How does a small helical protein hold on to a surface where greasy and charged side chains lie side by side? Covering the greasy ones is favorable, but covering a charge without offering it a partner is costly. That is the problem posed by a helical patch on a hemerythrin domain-containing protein from Mycolicibacterium.

Target sequence: MPLLRDYIAEHERAVDHGREAVRALDRGELDAARQLVAAMFEELRSHWQGEENGLFAVMHDDDLYAEHIDPLVAEHRELAAFLEVVDLSDPDDQKRLRAEIEELYMHIAKEEDGLFPAALTALDGADWDAAMAGWQAAHPGREMIR

Starting binder, 67 residues: SDEAGKRAIELLQAFVRLLQRIGSMNKELAEWHYNLAKMILERAKLTDEQRSEYSIILDNLAKKMAQ

Structure prediction before any mutation:
């Protein structure tokens, strides 16, 4: 499914930036880590908008899927709130960043191994069209992966 | 339909394999996927035999995760 491939590619880029940020912290390279965290956050902002207004919005009409989606959106909000104010010169923020990236990996697994496969069994063509439109609104001018 | 039932079974099989891989190594992740698998089992258009078979499989996985 094209839309799901775009979400997965977005996950991969965000995770790649996050891992590189942790490696930069391990080397004591705070400016590099700051730049990588900023890049990760910029990727995640549009990605979350594409999910929340796309696939998540379409699936949320079913109460049972809503019960699984709401915690995922809460995880988006928690990470966003931290990344908005993170100060990597603070050792506590460095420690929290490492924990949040581990949480991000688990968050992605819930989506890629759970929710996305469930969507393939639950949604029809009109549902996919609506989800794709929500993704496109979050990524103006960008083409979906074929 | 028959096609929708096939996709639901394939999805349940994938969740069973996933839960076996996760095992007790990550309880939060296992519980999230288990609860989703149970929801799919309840909502999917499966035969009574299919639903019973996967209910037993998921119950056994839940017992192992609770150790």
């Amino acid at each position: 499914m094209p839309l799901l491939r775009d979400y997965i590619a977005e996950h991969e880029r965000a995770v790649d930036h996050g891992r590189e940020a942790v490696r930069a912290l391990d080397r004591g390279e705070l400016d590099a880590a700051r730049q990588l965290v900023a890049a990760m956050f910029e990727e995640l902002r549009s990605h979350w908008q594409g999910e929340e207004n796309g696939l998540f919005a379409v699936m949320h009409d079913d109460d049972l899927y809503a019960e699984h989606i709401d915690p995922l959106v809460a995880e988006h909000r928690e990470l966003a709130a931290f990344l908005e104010v993170v100060d990597l010169s603070d050792p506590d923020d460095q420690k929290r960043l490492r924990a949040e990236i581990e949480e991000l990996y688990m968050h992605i697994a819930k989506e890629e191994d759970g929710l996305f496969p469930a969507a393939l069994t639950a949604l029809d063509g009109a549902d996919w069209d609506a989800a794709m439109a929500g993704w496109q609104a979050a990524h103006p001018g960008r083409e979906m992966i074929r | 339909s028959d096609e929708a039932g096939k996709r639901a079974i394939e999805l349940l099989q994938a969740f069973v394999r996933l839960l076996q891989r996760i095992g007790s190594m990550n309880k939060e992740l296992a519980e999230w996927h288990y609860n989703l698998a149970k929801m799919i089992l309840e909502r999917a258009k499966l035969t009574d035999e299919q639903r019973s078979e996967y209910s037993i499989i998921l119950d056994n996985l839940a017992k192992k995760m609770a150790q």

Nothing here is measured in a lab: every structure and outcome is a computer prediction.

The binder meets the target with its first helix, which carries Leu11, Phe15 and Leu18, and its second, which includes positions 28 to 43. Throughout, residues numbered below 50 are the binder's, and the higher ones are the target's. Each candidate is made from the incumbent, the best design so far, and compared with it.

Q: What does E28N/H33W do to the starting design?

A: It scores far below it. Glu28 forms a salt bridge with the target's Lys110, and His33 hydrogen-bonds to the backbone of Ala109. Asparagine gives up the charge and tryptophan adds bulk; either may explain why no reliable binding pose emerges.

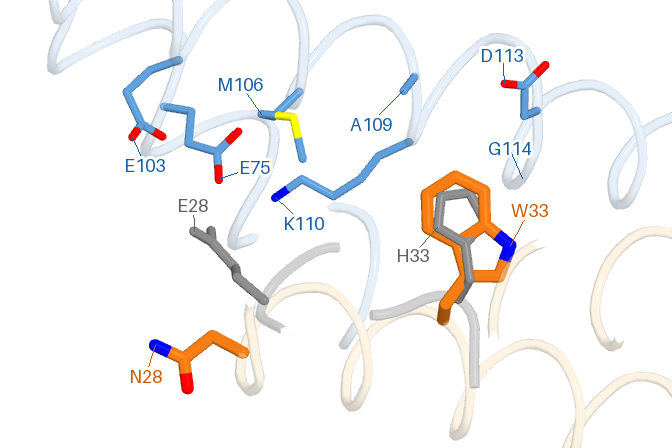
H33W and E28N near Glu75, Glu103, Ala109 and Lys110, with old side chains gray, new ones orange and target residues blue. Each close-up shows one of several predicted models, with close polar atoms joined by dashes; the discussion ignores those that don't recur across predictions.

Q: How does L29K/R43Y fare?

A: It comes out far behind in the prediction, with no dependable placement. Leu29 rests against Ala109 and Lys110, so a lysine there could bring like charges together. Tyrosine, meanwhile, cannot reproduce Arg43's salt bridge with Asp62.

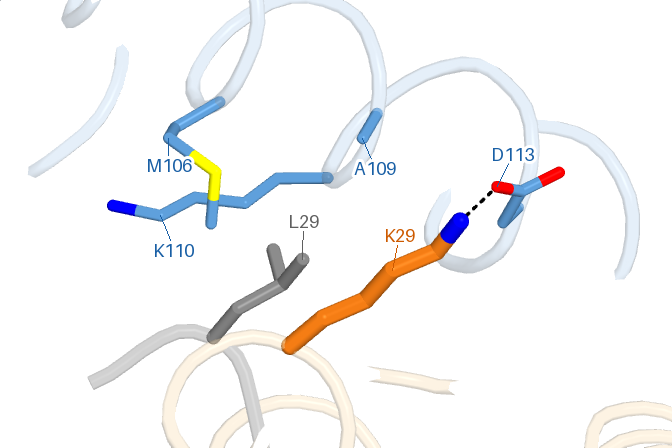
L29K beside the target's Met106, Ala109, Lys110 and Asp113.

Q: What about L11N/L29I?

A: The predicted effect is strongly negative, and the docking becomes uncertain. Leu11 covers Pro117, Ala118 and Thr121, a largely nonpolar patch that probably suits asparagine poorly. Isoleucine keeps position 29 greasy, but branches closer to the backbone and may fit differently.

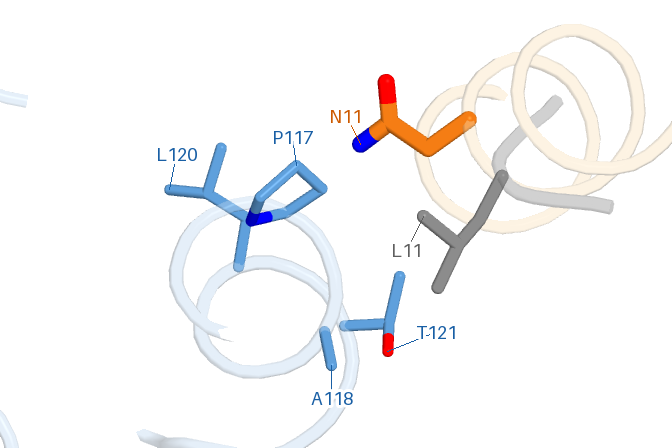
L11N near Pro117, Ala118 and Thr121, with the variant laid onto the earlier design's pose.

Q: Where does F15Y/W32F land?

A: It scores far above the incumbent and replaces it. Tyr15 still lies against Gly114 and adds a hydrogen bond to its backbone, which is accessible because glycine has no side chain. The smaller Phe32 keeps tryptophan's contacts with His68, Leu72 and Lys110.

Nearby, Glu28 settles against Lys110 as Leu29 leaves it, and Leu36 loses both its contact with Tyr65 and its backbone hydrogen bond to His68. The new bond at 15 and a better fit at 32 are both plausible sources of the gain.

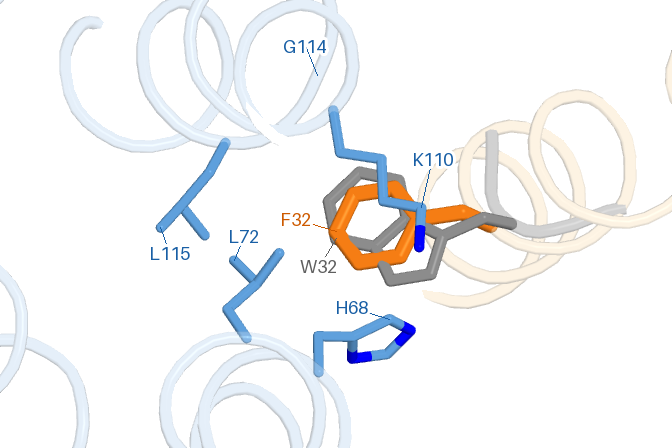
W32F among the target's His68, Leu72, Lys110, Gly114 and Leu115.

Q: What comes of L11Y/L18Y?

A: This candidate is expected to be a much weaker binder, and its position on the target is unresolved. Leu11 sits on Pro117 and Thr121, while Leu18 only grazes Asp113. Aromatic rings may need more room than the first helix has here.

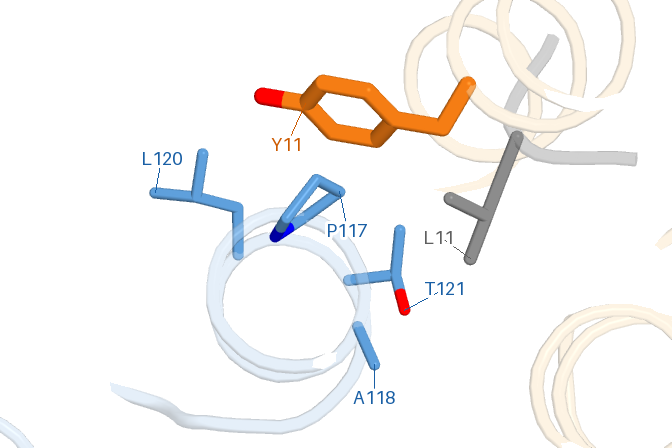
L11Y next to Pro117, Ala118, Leu120 and Thr121.

Q: How does E28L/F32Y compare?

A: It is predicted to destabilize the complex greatly. Tyr32 keeps the ring's contacts and adds a hydrogen bond to the backbone of His68. Leu28, however, makes no lasting contact, giving up glutamate's packing on Met106 and its salt bridge with Lys110. That loss is the likelier cause, even though leucine removes a negative charge close to Glu75 and Glu103.

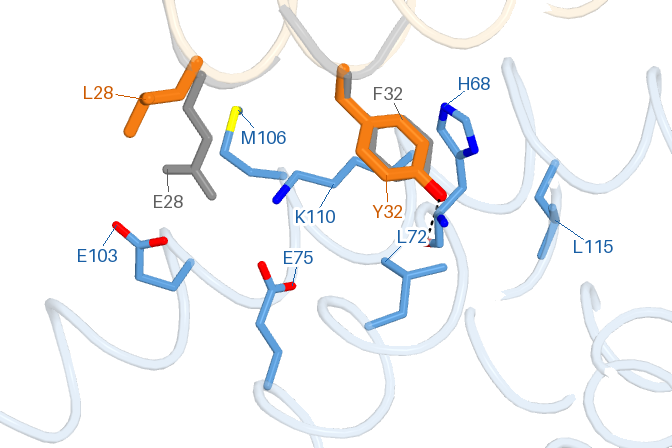
F32Y and E28L with His68, Leu72, Glu75, Glu103, Met106 and Lys110.

Q: What happens with L29I/N35D?

A: The candidate scores far below the incumbent and has no trustworthy pose. Leu29 now leans on Met106, and Asn35 just brushes His68. A second setback involving Ile29 hints that shape matters there, though aspartate's new charge could also be responsible.

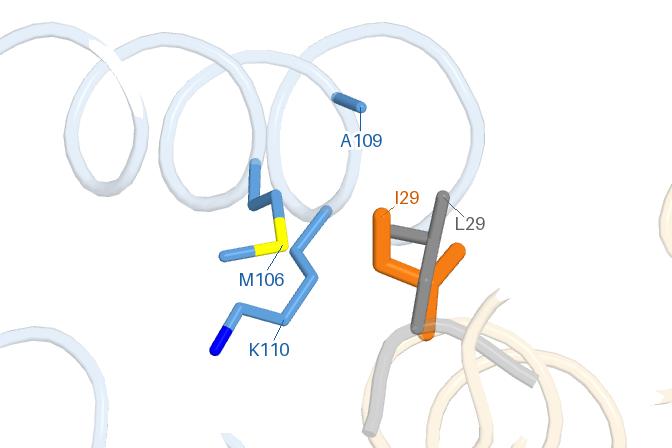
L29I facing Met106, Ala109 and Lys110.

Q: And F32E/N35H?

A: The predicted effect is sharply negative, with no clear binding arrangement. Phe32 lies against His68, Leu72 and Lys110. Glutamate might seem a partner for that lysine, but it trades a broad nonpolar face for a charge beside a leucine. The role of His35, at the interface's edge, is unknown.

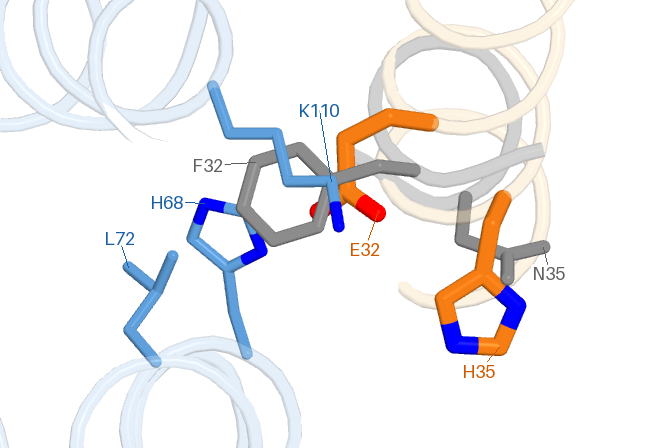
F32E and N35H near His68, Leu72 and Lys110.

Q: What does Y15H/H33N bring?

A: The prediction puts it far behind and cannot place it reliably. Tyr15 bonds to the backbone of Gly114, and His33 touches Asp113. Both replacements can form hydrogen bonds, but they are smaller and may not reach those partners.

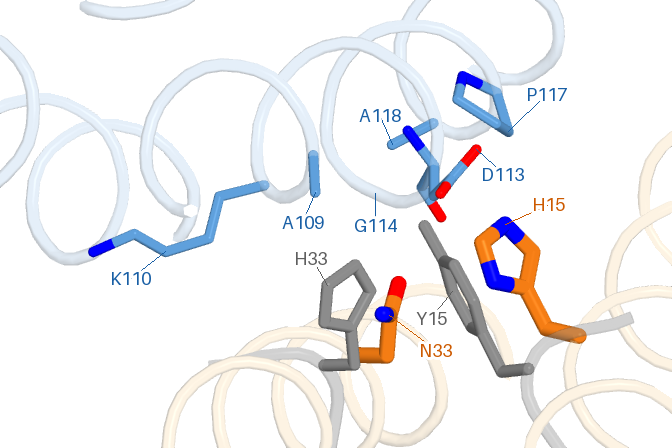
Y15H and H33N around Ala109, Asp113, Gly114 and Pro117.

Q: How does H33R/L36D turn out?

A: A much weaker binder is expected, with its pose in doubt. Arginine could in principle pair with Asp113, which His33 touches, but Lys110 is also near. Aspartate puts a charge where Leu36 covers His68 and Gly114, and shielding it from water is probably costly.

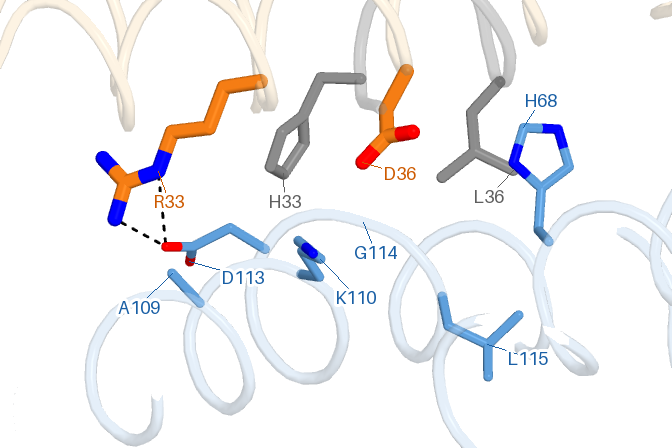
L36D and H33R with His68, Lys110, Asp113 and Gly114.

Q: What is the effect of G5R/A14S?

A: It scores above the incumbent, and both changes are carried forward. Neither position makes steady contact with the target before or after, so contacts do not explain the gain. Replacing flexible glycine may steady the first helix, but that is conjecture.

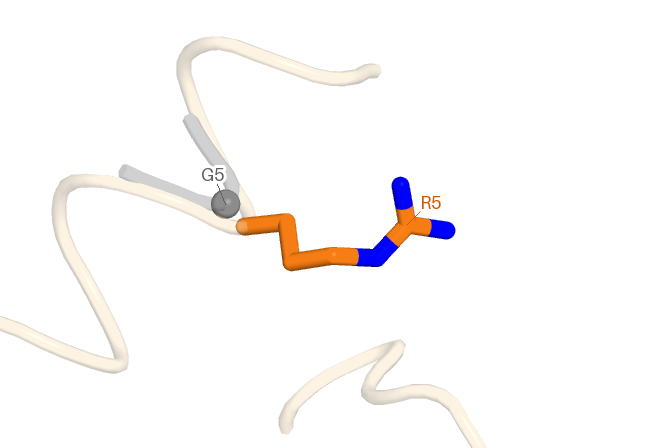
G5R on the binder, with no target residue close enough to be drawn.

Q: Where does F32Y/R43K stand?

A: It comes out about level in the prediction, so the incumbent stays. Tyr32 again bonds to the backbone of His68, and Lys43 preserves arginine's salt bridge with Asp62 and contact with Leu64, while Leu29 slips off Met106. Tyrosine thus seems tolerable at 32, which casts further suspicion on E28L in the earlier pairing.

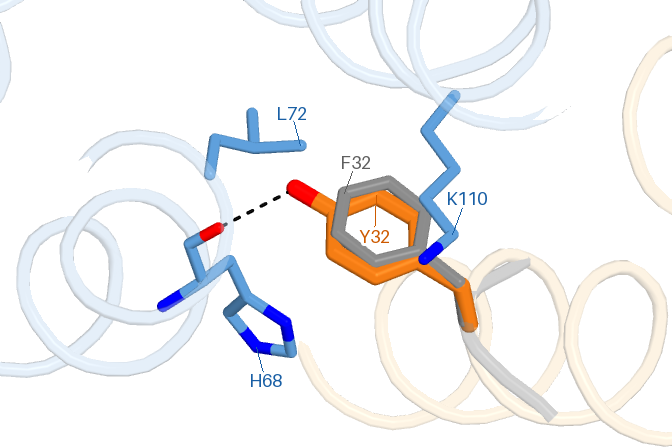
F32Y beside His68, Leu72 and Lys110.

Q: What does L18V/L29M do?

A: It is predicted to destabilize the complex substantially. Val18 skims Asp113 much as leucine does. Met29 touches Met106 but lacks Leu29's contact with Ala109, and elsewhere Glu28 stops packing against Lys110 and Met39 leaves His68. The second helix appears less well seated, though either change could be the cause.

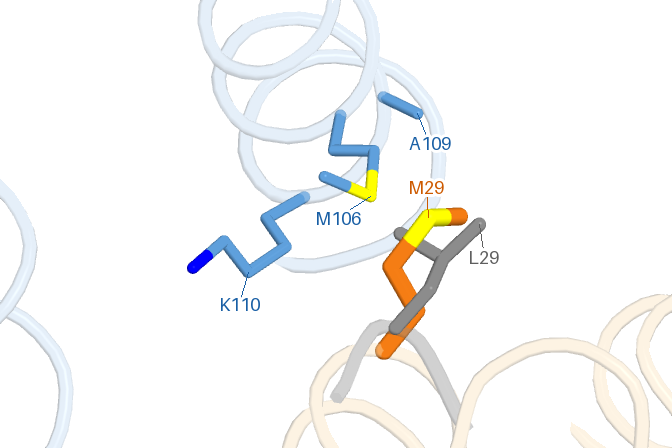
L29M near Met106, Ala109 and Lys110.

Q: How does Y15W/H33N perform?

A: It scores far below the incumbent, without a convincing pose. Tryptophan lacks the hydroxyl that Tyr15 can offer to Gly114, and asparagine has less surface than His33 to lay against Lys110 and Asp113. Because H33N accompanies both His15 and Trp15, neither ring is judged alone.

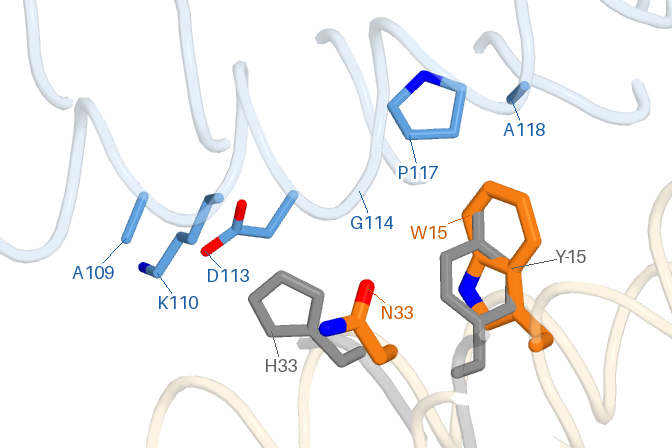
Y15W and H33N around Lys110, Asp113, Gly114 and Pro117.

Q: What follows from H33Y/R43H?

A: This candidate comes out ahead in the prediction and becomes the incumbent. Tyr33 gives up histidine's contact with Lys110, but hydrogen-bonds to the backbone of Ala109 and lies across Ala109, Asp113 and Gly114. Leu18 closes in on Asp113, while Phe32 loses His68.

His43 stays on Leu64 without the salt bridge to Asp62, so that bridge appears dispensable here. Tyrosine's fit is the more visible gain, although the two changes are not tested separately.

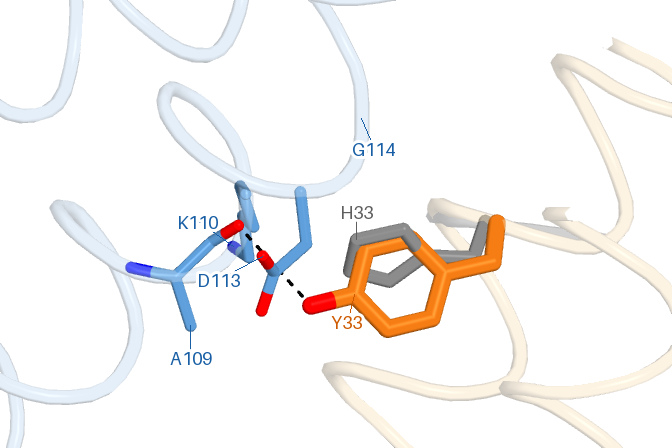
H33Y with Ala109, Lys110, Asp113 and Gly114.

Q: How does L18F/F32W measure up?

A: The predicted effect is heavily negative, and no firm pose remains. Leu18 now rests on Asp113, and Phe32 on Leu72 and Lys110, so larger rings may crowd both spots. The starting design does dock with Trp32, so any crowding from it would depend on its neighbors.

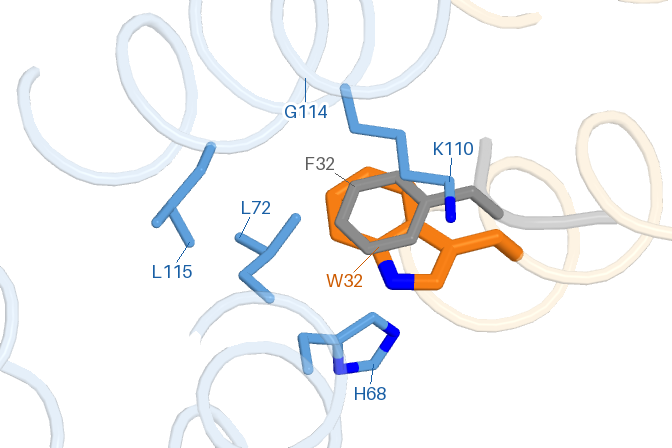
F32W among His68, Leu72, Lys110, Gly114 and Leu115.

Q: What about L11F/H43I?

A: It is expected to bind far more weakly, with no settled placement. Both replacements are nonpolar, as their surroundings largely are: Leu11 covers Pro117, Ala118 and Thr121, and His43 touches Leu64. Shape may therefore be the trouble, which would fit the earlier result with Tyr11.

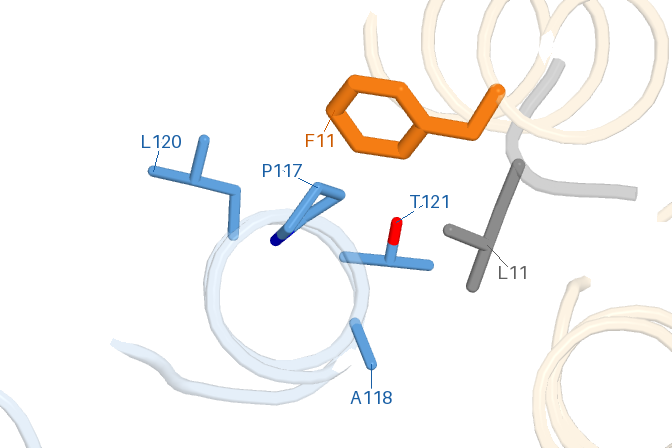
L11F next to Pro117, Ala118, Leu120 and Thr121.

Q: What does R7T/E28W yield?

A: It scores far below the incumbent, and its docking is unreliable. Arg7 only grazes Thr121, whereas Glu28 lies against Met106 and pairs with Lys110. Losing that charge is the more likely problem, as every candidate replacing Glu28 falls far behind.

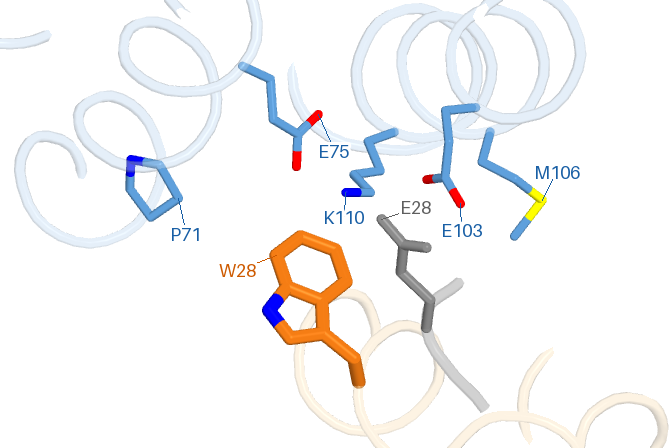
E28W near Pro71, Glu75, Glu103, Met106 and Lys110.

The best design overall carries G5R/A14S/F15Y/W32F/H33Y/R43H. It scores far above the start, and its interface is predicted with confidence.

Final binder: SDEARKRAIELLQSYVRLLQRIGSMNKELAEFYYNLAKMILEHAKLTDEQRSEYSIILDNLAKKMAQ

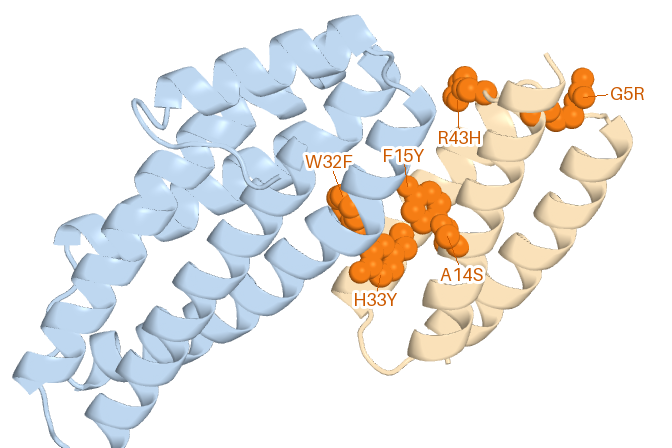
The whole final complex, with the target pale blue, the binder pale orange and side chains that differ from the start as orange spheres.

Since the changes come in pairs, preferences at single positions are inferences. The predictions favor tyrosines at binder positions 15 and 33, packing against the target and bonding to the backbone of Gly114 and Ala109 respectively. They favor phenylalanine at 32, against Leu72 and Lys110, with tyrosine apparently tolerated, and glutamate at 28 to pair with Lys110 despite the acids nearby.

Around these, the favored design keeps leucines: Leu11 on Pro117, Ala118 and Thr121, Leu18 on Asp113, Leu29 on Met106, Ala109 and Lys110, and Leu36 on His68 and Gly114. Met39, never varied, covers Leu64, Tyr65 and His68, and position 43 touches Leu64 without seeming to need a salt bridge.

The predictions argue against aromatic rings at 11 and 18, charges at 29, 32 and 36, asparagine at 11 or 33, and loss of the acid at 28. Even similarly greasy substitutes for Leu29 appear only in candidates that fall far behind, which suggests that this target asks for the right shape as well as the right chemistry.